Changing a nanobody against a Brachyspira DUF1257 protein

The surface this nanobody covers on the DUF1257 domain-containing protein from Brachyspira is a glutamate-rich helix, the loop and strand that follow it, and part of a second helix alongside. Every structure and binding outcome here comes from prediction, and nothing has been measured.

Target: MSCLVKTTTPFISQEILLEALEKCGYNYEIKNDKIYIPSLHKYRNTYFKFVNGKYILNYDSYNTEISYFLTKVEKSYNNVYEIKLKEEAERLERERLAYIESQKKAIMEKAKAKGYRVMETKKDNKIQLTLVREVR

Starting nanobody: EVQLVESGGGVVQPGGSLRLSCVASRIIVSLRSMAWYRQTPGNQRDWLATITSKGRIYYADSVKGRFTVSRDNAKNTVYLQMNSLRPEDTALYYCRDLRSNYWGQGTLVTVSS

Predicted complex (target, then binder):
Amino acid sequence: MSCLVKTTTPFISQEILLEALEKCGYNYEIKNDKIYIPSLHKYRNTYFKFVNGKYILNYDSYNTEISYFLTKVEKSYNNVYEIKLKEEAERLERERLAYIESQKKAIMEKAKAKGYRVMETKKDNKIQLTLVREVR
Amino acid sequence: EVQLVESGGGVVQPGGSLRLSCVASRIIVSLRSMAWYRQTPGNQRDWLATITSKGRIYYADSVKGRFTVSRDNAKNTVYLQMNSLRPEDTALYYCRDLRSNYWGQGTLVTVSS
Repeated sequence: MSCLVKTTTPFISQEILLEALEKCGYNYEIKNDKIYIPSLHKYRNTYFKFVNGKYILNYDSYNTEISYFLTKVEKSYNNVYEIKLKEEAERLERERLAYIESQKKAIMEKAKAKGYRVMETKKDNKIQLTLVREVR
Repeated sequence: EVQLVESGGGVVQPGGSLRLSCVASRIIVSLRSMAWYRQTPGNQRDWLATITSKGRIYYADSVKGRFTVSRDNAKNTVYLQMNSLRPEDTALYYCRDLRSNYWGQGTLVTVSS
């Protein structure tokens, strides 16, 4: 007689888990805070549920595909995590550069409002803003 | 109901190319994770490639470098460009919405001399 088995997984982010499933070619359905894996419904439904900060996989004890499934998804989860880390680092760099540019523009606008002419020079890969007060 | 209609299959010589299309109704393909599979008689459907709703693309090792997935959001269509085709690529090809349990009807690709 088969029984329900619950296995703790290292998966903590829904976003990363769902993309890992997609990367592996598994379809899924989300209902009532459960993530069902229809291709793995054998004798009973197979699904993830978030419990105490991590996903727990629920499946039938007679389902022999679970070990291969979890191994494959964990590899993909780690790969997706690394991709998202790289994307976040790139996004933060773009924001840093945009902030620098906005500060440069603010300095130039304030200087012009006070009667300064702003001169930008480039030397040794450095940018210098020089304020020159215009006199008659 | 969601409908997925594959087309573009046919007979091609080894080394040839084909472009498969998957036209969807009642879903918006750019908001879904769509995948291509293929199946030979007596075997399970093999996953080939996924294009996620965010536009990220993943390939199975067996087709990486030869097959390319793309989509045209205006036509609500996903494509599979297949290059350098081999006899072992002979199969019935399917598209699928990975956030649901929907399959297309399939389109047959035959690679033979």

Numbering is sequential along each chain, with no antibody scheme applied. Each variant is built on the running best and compared with it, beginning with the starting nanobody.

1. With glutamine in place of Arg96 and aspartate in place of Asn101, both in CDR3, predicted affinity is greatly diminished. Both original residues hydrogen-bond to the target's Asn27, and Arg96 also packs against it. The variant has no reliable pose. Aspartate may be repelled by the target's nearby Glu29, but the two changes cannot be separated.

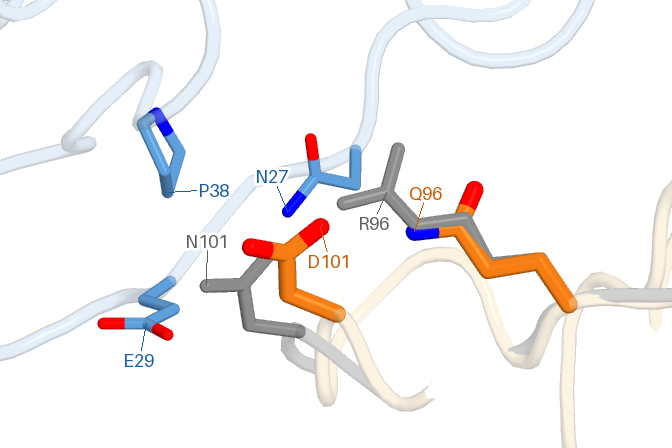
Gln96 and Asp101 overlaid on the earlier pose near target Asn27, Glu29 and Pro38, with old side chains gray, new ones orange and target residues blue. Each close-up shows one of several predicted models, with close polar atoms joined by dashes; only those that persist from model to model count as bonds in the text.

2. For serine in place of both Thr50 in CDR2 and Leu98 in CDR3, the computed verdict is strongly unfavorable. Both originals rest against the target's Glu22. Thr50 also hydrogen-bonds to its backbone, while Leu98 touches target Asn27 and pairs backbone to backbone with target Tyr28. No convincing complex emerges, perhaps because two small serines leave too little packing surface.

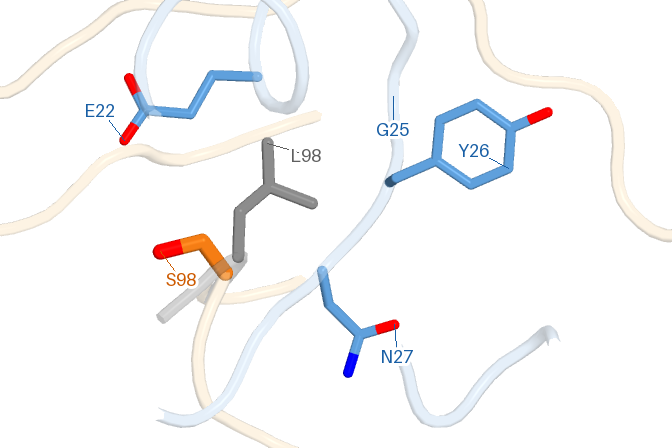
Ser98 overlaid on the earlier pose near target Glu22, Gly25, Tyr26 and Asn27.

3. Asparagine in place of Ser33 in CDR1, with arginine in place of Ser100 in CDR3, gets a very unfavorable call from the model. Ser33 hydrogen-bonds to and packs against target Glu22, and Ser100 makes a backbone hydrogen bond to target Asn27. The variant cannot be placed with confidence. Both replacements are larger, so crowding is plausible at either site.

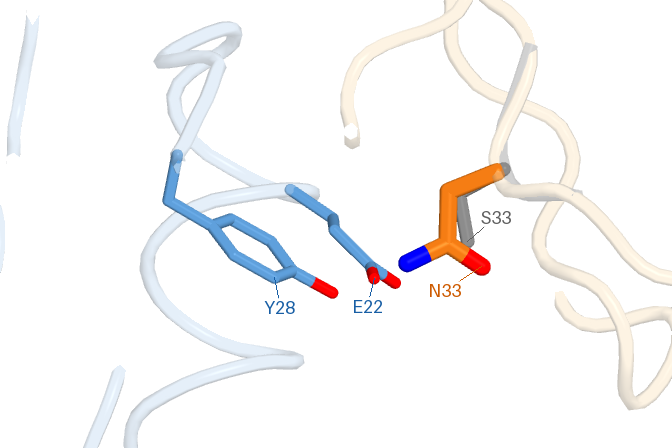
Asn33 overlaid on the earlier pose near target Glu22 and Tyr28.

4. After putting histidine in place of Tyr58 in CDR2, expected affinity is much lower. The tyrosine hydrogen-bonds to target Glu19 and lies against both Glu19 and Lys23. This change alone leaves no dependable pose, which suggests that the shorter, more polar histidine cannot match tyrosine's combination of reach and packing.

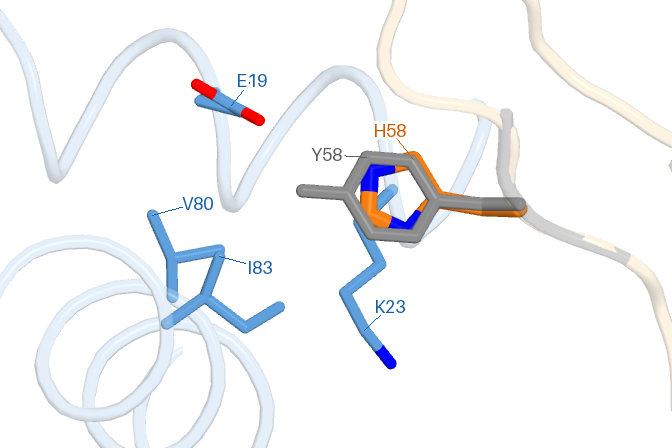
His58 overlaid on the earlier pose near target Glu19, Lys23, Val80 and Ile83.

5. Per the model, phenylalanine in place of Arg96 probably lowers affinity a great deal. Arginine's hydrogen bond and packing with target Asn27 give way to an uncertain complex. A rigid ring may fit poorly where a flexible chain can adjust, though there are no trustworthy new contacts to confirm that.

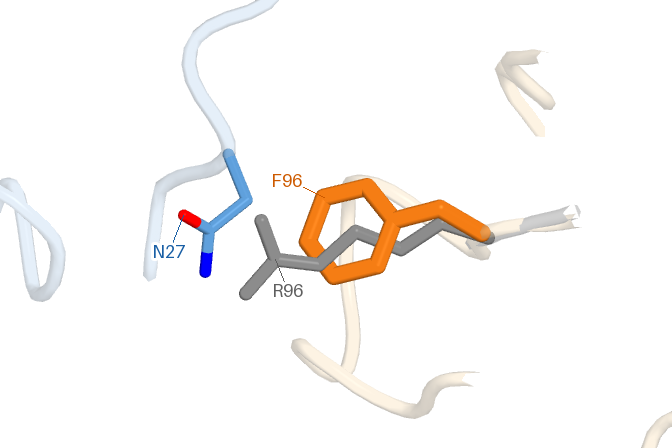
Phe96 overlaid on the earlier pose beside target Asn27.

6. With threonine in place of Ser100 and serine in place of Asn101, predicted affinity improves. Thr100 keeps the backbone hydrogen bond to target Asn27, and Ser101 hydrogen-bonds to Asn27 as before while adding a bond to target Glu29. That extra bond might help, but this pair does not show which change matters. Both are carried into the new running best.

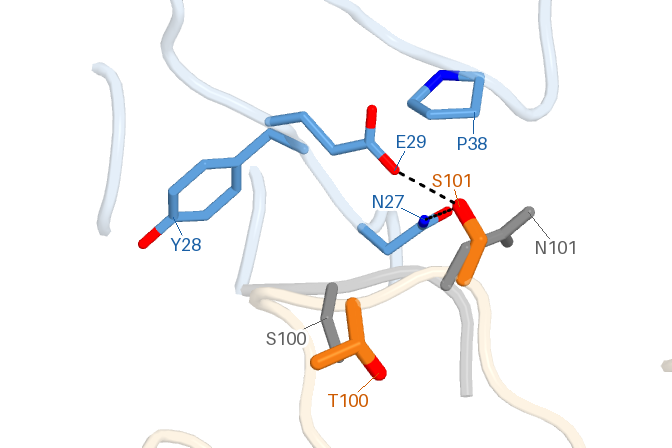
Thr100 and Ser101 with target Asn27, Tyr28, Glu29 and Pro38.

7. Looking at tyrosine in place of Arg56 and tryptophan in place of Tyr58, both in CDR2, the modelled verdict is heavily unfavorable. Arg56 forms salt bridges with target Glu19 and Glu87 and packs on Ile83, although it sits near the like-charged Lys84. The variant lacks a credible pose. Neither ring can supply that positive charge, and tryptophan also removes the Tyr58 hydroxyl available to Glu19.

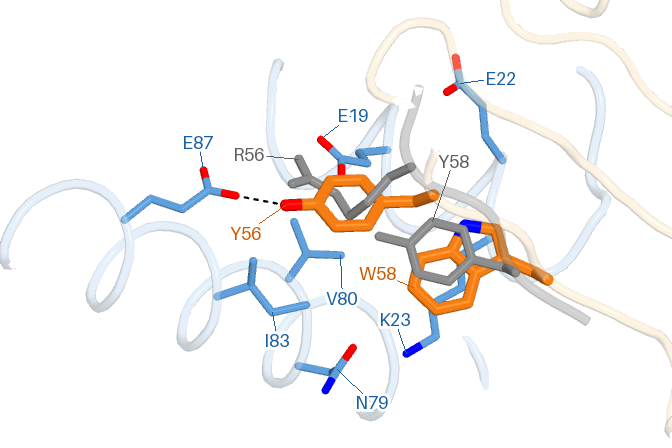
Tyr56 and Trp58 with target Glu19, Lys23, Ile83 and Glu87.

8. Glutamine in place of Arg56, together with arginine in place of Tyr58, is predicted to be far worse for binding. The pair effectively moves the positive charge two positions along, and the model finds no secure arrangement. Presumably the charge is needed where it can reach both target Glu19 and Glu87, whereas at position 58 it would lie near target Lys23.

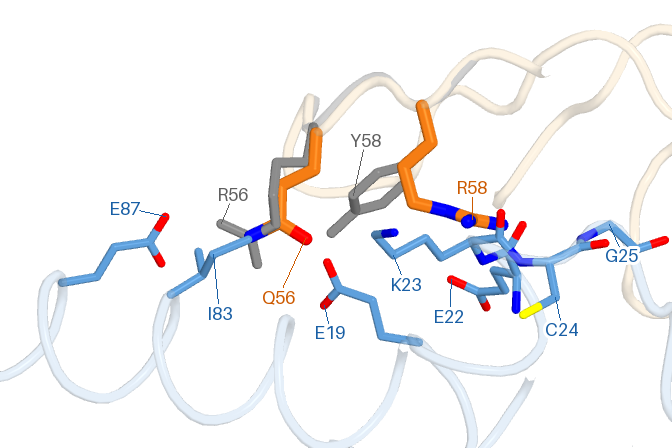
Gln56 and Arg58 overlaid on the earlier pose near target Glu19, Glu22, Lys23 and Glu87.

9. With leucine in place of Arg96, computed affinity is much higher. Leucine keeps the packing against target Asn27 and gives up the hydrogen bond, so that bond appears dispensable. A compact nonpolar side chain may fill the space without the cost of partly burying a charge. Since phenylalanine fares badly here, shape probably matters as well as hydrophobicity. Leu96 joins the running best.

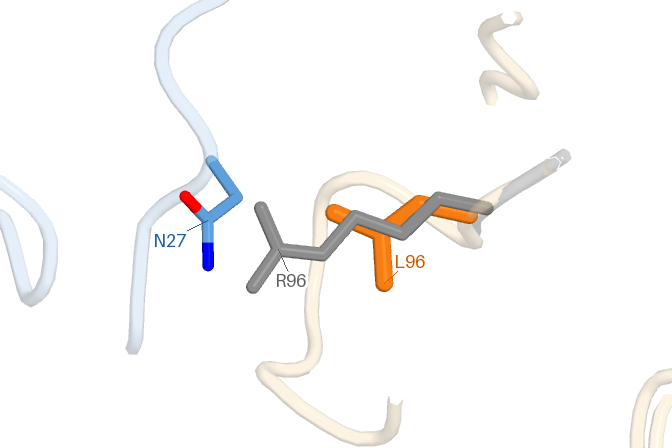
Leu96 beside target Asn27.

10. According to the model, phenylalanine in place of Leu98 plus tyrosine in place of Arg99 probably weakens binding sharply. These CDR3 neighbors hold the start of the target's strand: Leu98 pairs with the backbone of Tyr28, while Arg99 hydrogen-bonds to and packs on the same residue. No firm pose remains. Two rings may be too bulky to let the backbones meet.

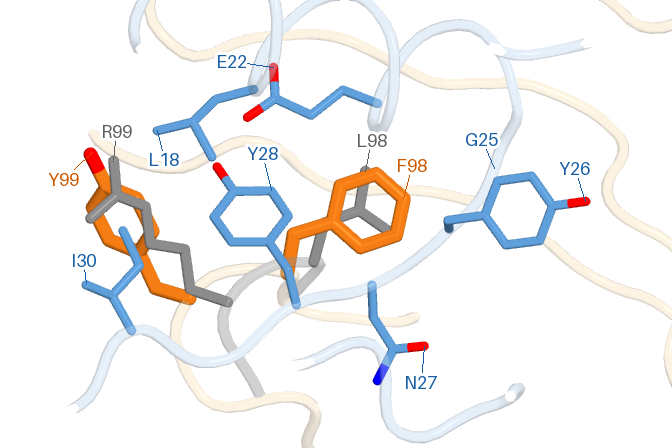
Phe98 and Tyr99 overlaid on the earlier pose near target Glu22, Asn27, Tyr28 and Ile30.

11. With leucine in place of Thr50 and histidine in place of Tyr58, expected affinity falls far below the running best. Leucine has no hydroxyl to offer the backbone of target Glu22, and the complex is again poorly defined. His58 is already damaging on its own in variant 4, so this says little about Leu50.

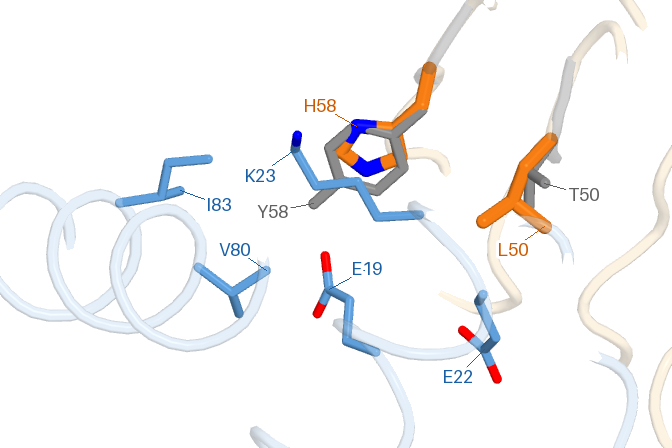
Leu50 and His58 overlaid on the earlier pose near target Glu19, Glu22 and Lys23.

12. For asparagine in place of Ser101, restoring the starting residue, the predicted verdict is about neutral. The hydrogen bond to target Asn27 stays, and the one to Glu29 is traded for packing on target Pro38. Either polar residue seems to serve, which hints that Thr100 contributes to the gain in variant 6. The running best keeps Ser101.

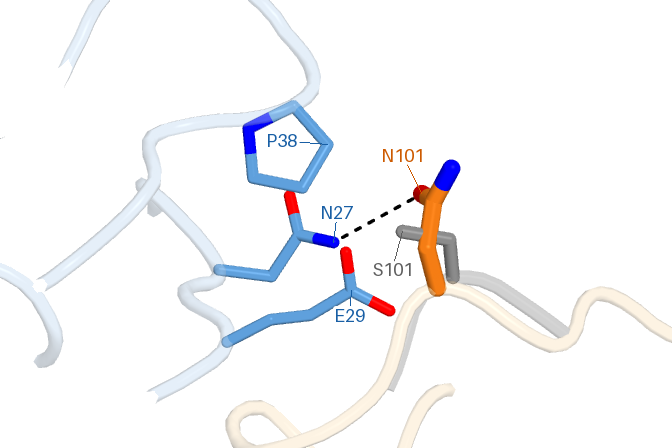
Asn101 with target Asn27, Glu29 and Pro38.

13. Threonine in place of Ser33, combined with methionine in place of Arg56, draws a strongly unfavorable prediction. Threonine retains a hydroxyl but adds a methyl group beside target Glu22. Methionine could mimic arginine's packing on target Glu19 and Ile83, but cannot form its salt bridges. With no reliable pose, the lost charge is a reasonable suspect, though Thr33 may share the blame.

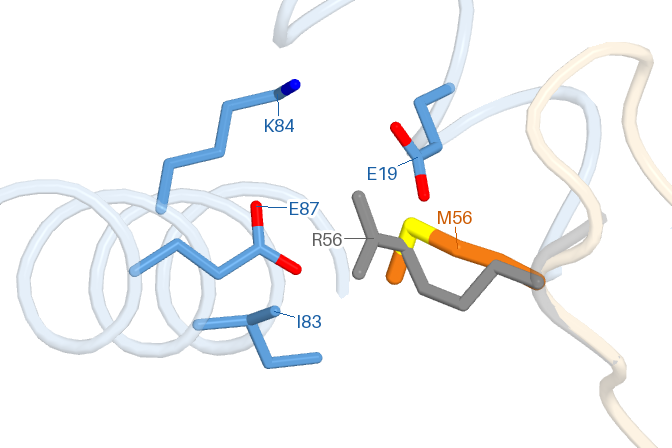
Met56 overlaid on the earlier pose near target Glu19, Ile83, Lys84 and Glu87.

14. After putting leucine in place of Arg56 and tyrosine in place of Leu98, modelled affinity is far lower. The first change removes the charge between target Glu19 and Glu87, and the second puts a large ring where leucine fits against target Glu22 and Asn27. The model cannot settle on a complex, and either change could be responsible.

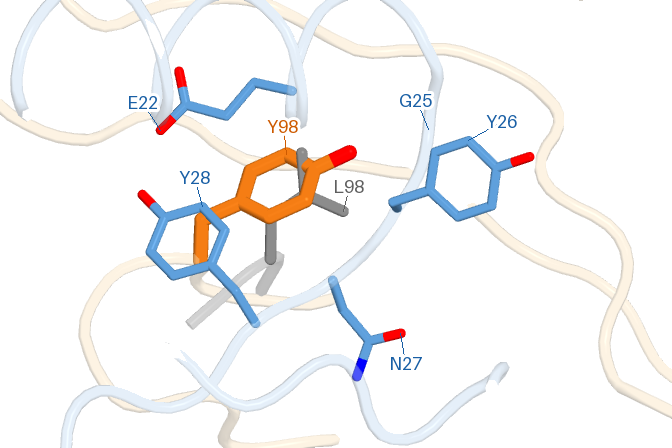
Tyr98 with target Glu22, Gly25, Asn27 and Tyr28.

15. The model suggests that asparagine in place of Thr50 and serine in place of Leu96 greatly reduce affinity. No convincing pose is found. Serine probably offers too little to pack against target Asn27, and asparagine may not reproduce threonine's close fit and hydrogen bond at target Glu22.

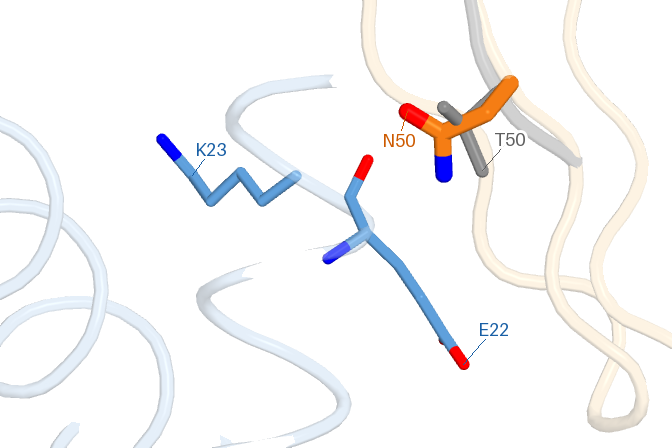
Asn50 overlaid on the earlier pose near target Glu22 and Lys23.

16. With aspartate in place of Ile28 in CDR1 and asparagine in place of Ser101, predicted affinity improves. Asn101 again bonds to target Asn27 and packs on Pro38, giving up the bond to Glu29. That change alone is about neutral in variant 12, which points to Asp28, at least in this pairing. Neither Ile28 nor Asp28 touches the target consistently, so the contacts do not explain the gain. Both changes enter the running best.

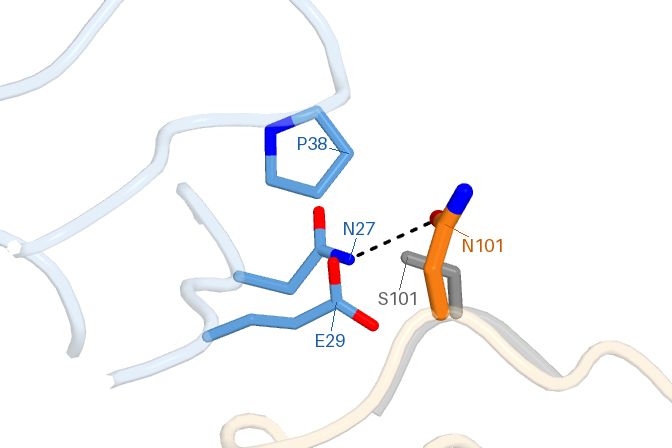
Asn101 beside target Asn27, Glu29 and Pro38.

17. Looking at glutamine in place of Tyr58 and aspartate in place of Asn101, the computed verdict is very unfavorable. Glutamine can hydrogen-bond but has no ring to lay against target Glu19 and Lys23, while aspartate brings negative charge near target Glu29. The pose is too uncertain to say which matters more.

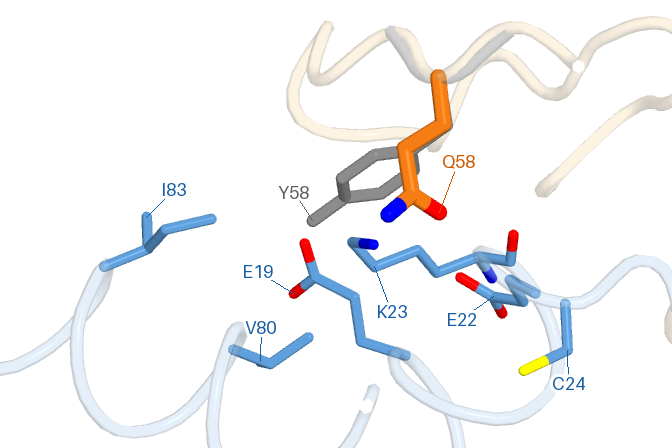
Gln58 overlaid on the earlier pose near target Glu19, Lys23, Val80 and Ile83.

18. Tyrosine in place of Arg56, with asparagine in place of Tyr58, is judged far worse for predicted binding. Tyr56 packs on target Lys23, without arginine's salt bridges to Glu19 and Glu87, and Asn58 only grazes Lys23. Elsewhere, the binder's Trp47 loses its packing on target Lys23, Thr50 its packing on Glu22, and Lys54 its salt bridge to Glu15. Asn101 gains contact with target Glu29, evidently too little to compensate. The Arg56 and Tyr58 pair seems to help seat the surrounding interface.

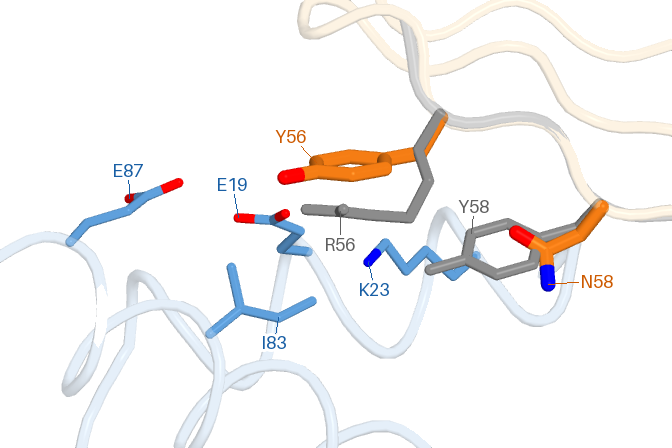
Tyr56 and Asn58 with target Glu19, Lys23, Ile83 and Glu87, and the old binder overlaid on the new pose.

The best design overall is variant 16, with a confidently modelled interface and much better predicted binding than the start. It has aspartate in place of Ile28, leucine in place of Arg96 and threonine in place of Ser100, with position 101 back to asparagine.

Final nanobody: EVQLVESGGGVVQPGGSLRLSCVASRIDVSLRSMAWYRQTPGNQRDWLATITSKGRIYYADSVKGRFTVSRDNAKNTVYLQMNSLRPEDTALYYCLDLRTNYWGQGTLVTVSS

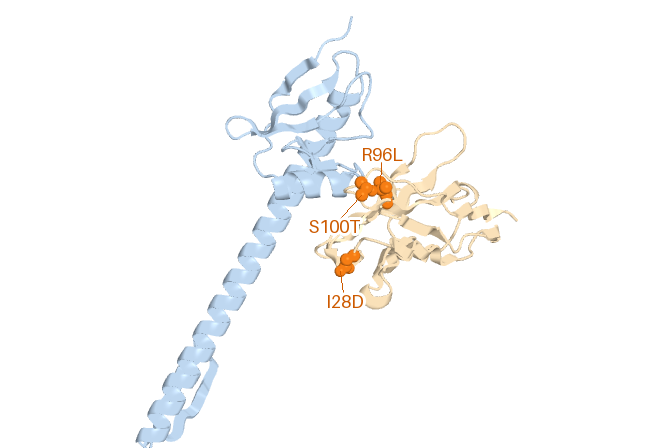
The whole final complex, with the target pale blue, the binder pale orange and side chains that differ from the start as orange spheres.

Along the target's helices, the predictions favor positive charge and a well-placed aromatic ring. The binder's Arg56 bridges Glu19 and Glu87, Lys54 pairs with Glu15, and Tyr58 bonds to Glu19 while covering Lys23. Small hydroxyl-bearing residues, Ser33 and Thr50, meet target Glu22. The framework's Tyr37 and Trp47 cover the target around Gly25, though they and Lys54 are never varied.

At the target's loop and strand, the predictions favor leucines at binder positions 96 and 98 against Asn27, backbone hydrogen bonds from Leu98 and Thr100, Arg99 packing on Tyr28, and serine or asparagine at 101. Aspartate at binder position 28 appears helpful without steady contact.

The clearest changes to avoid are histidine at 58 and phenylalanine at 96, each predicted to be very harmful alone. Every variant that replaces Ser33, Thr50, Arg56, Tyr58, Leu98 or Arg99, or puts aspartate at 101, also fares much worse in the predictions, but most of that evidence comes from paired changes and cannot be pinned on one residue.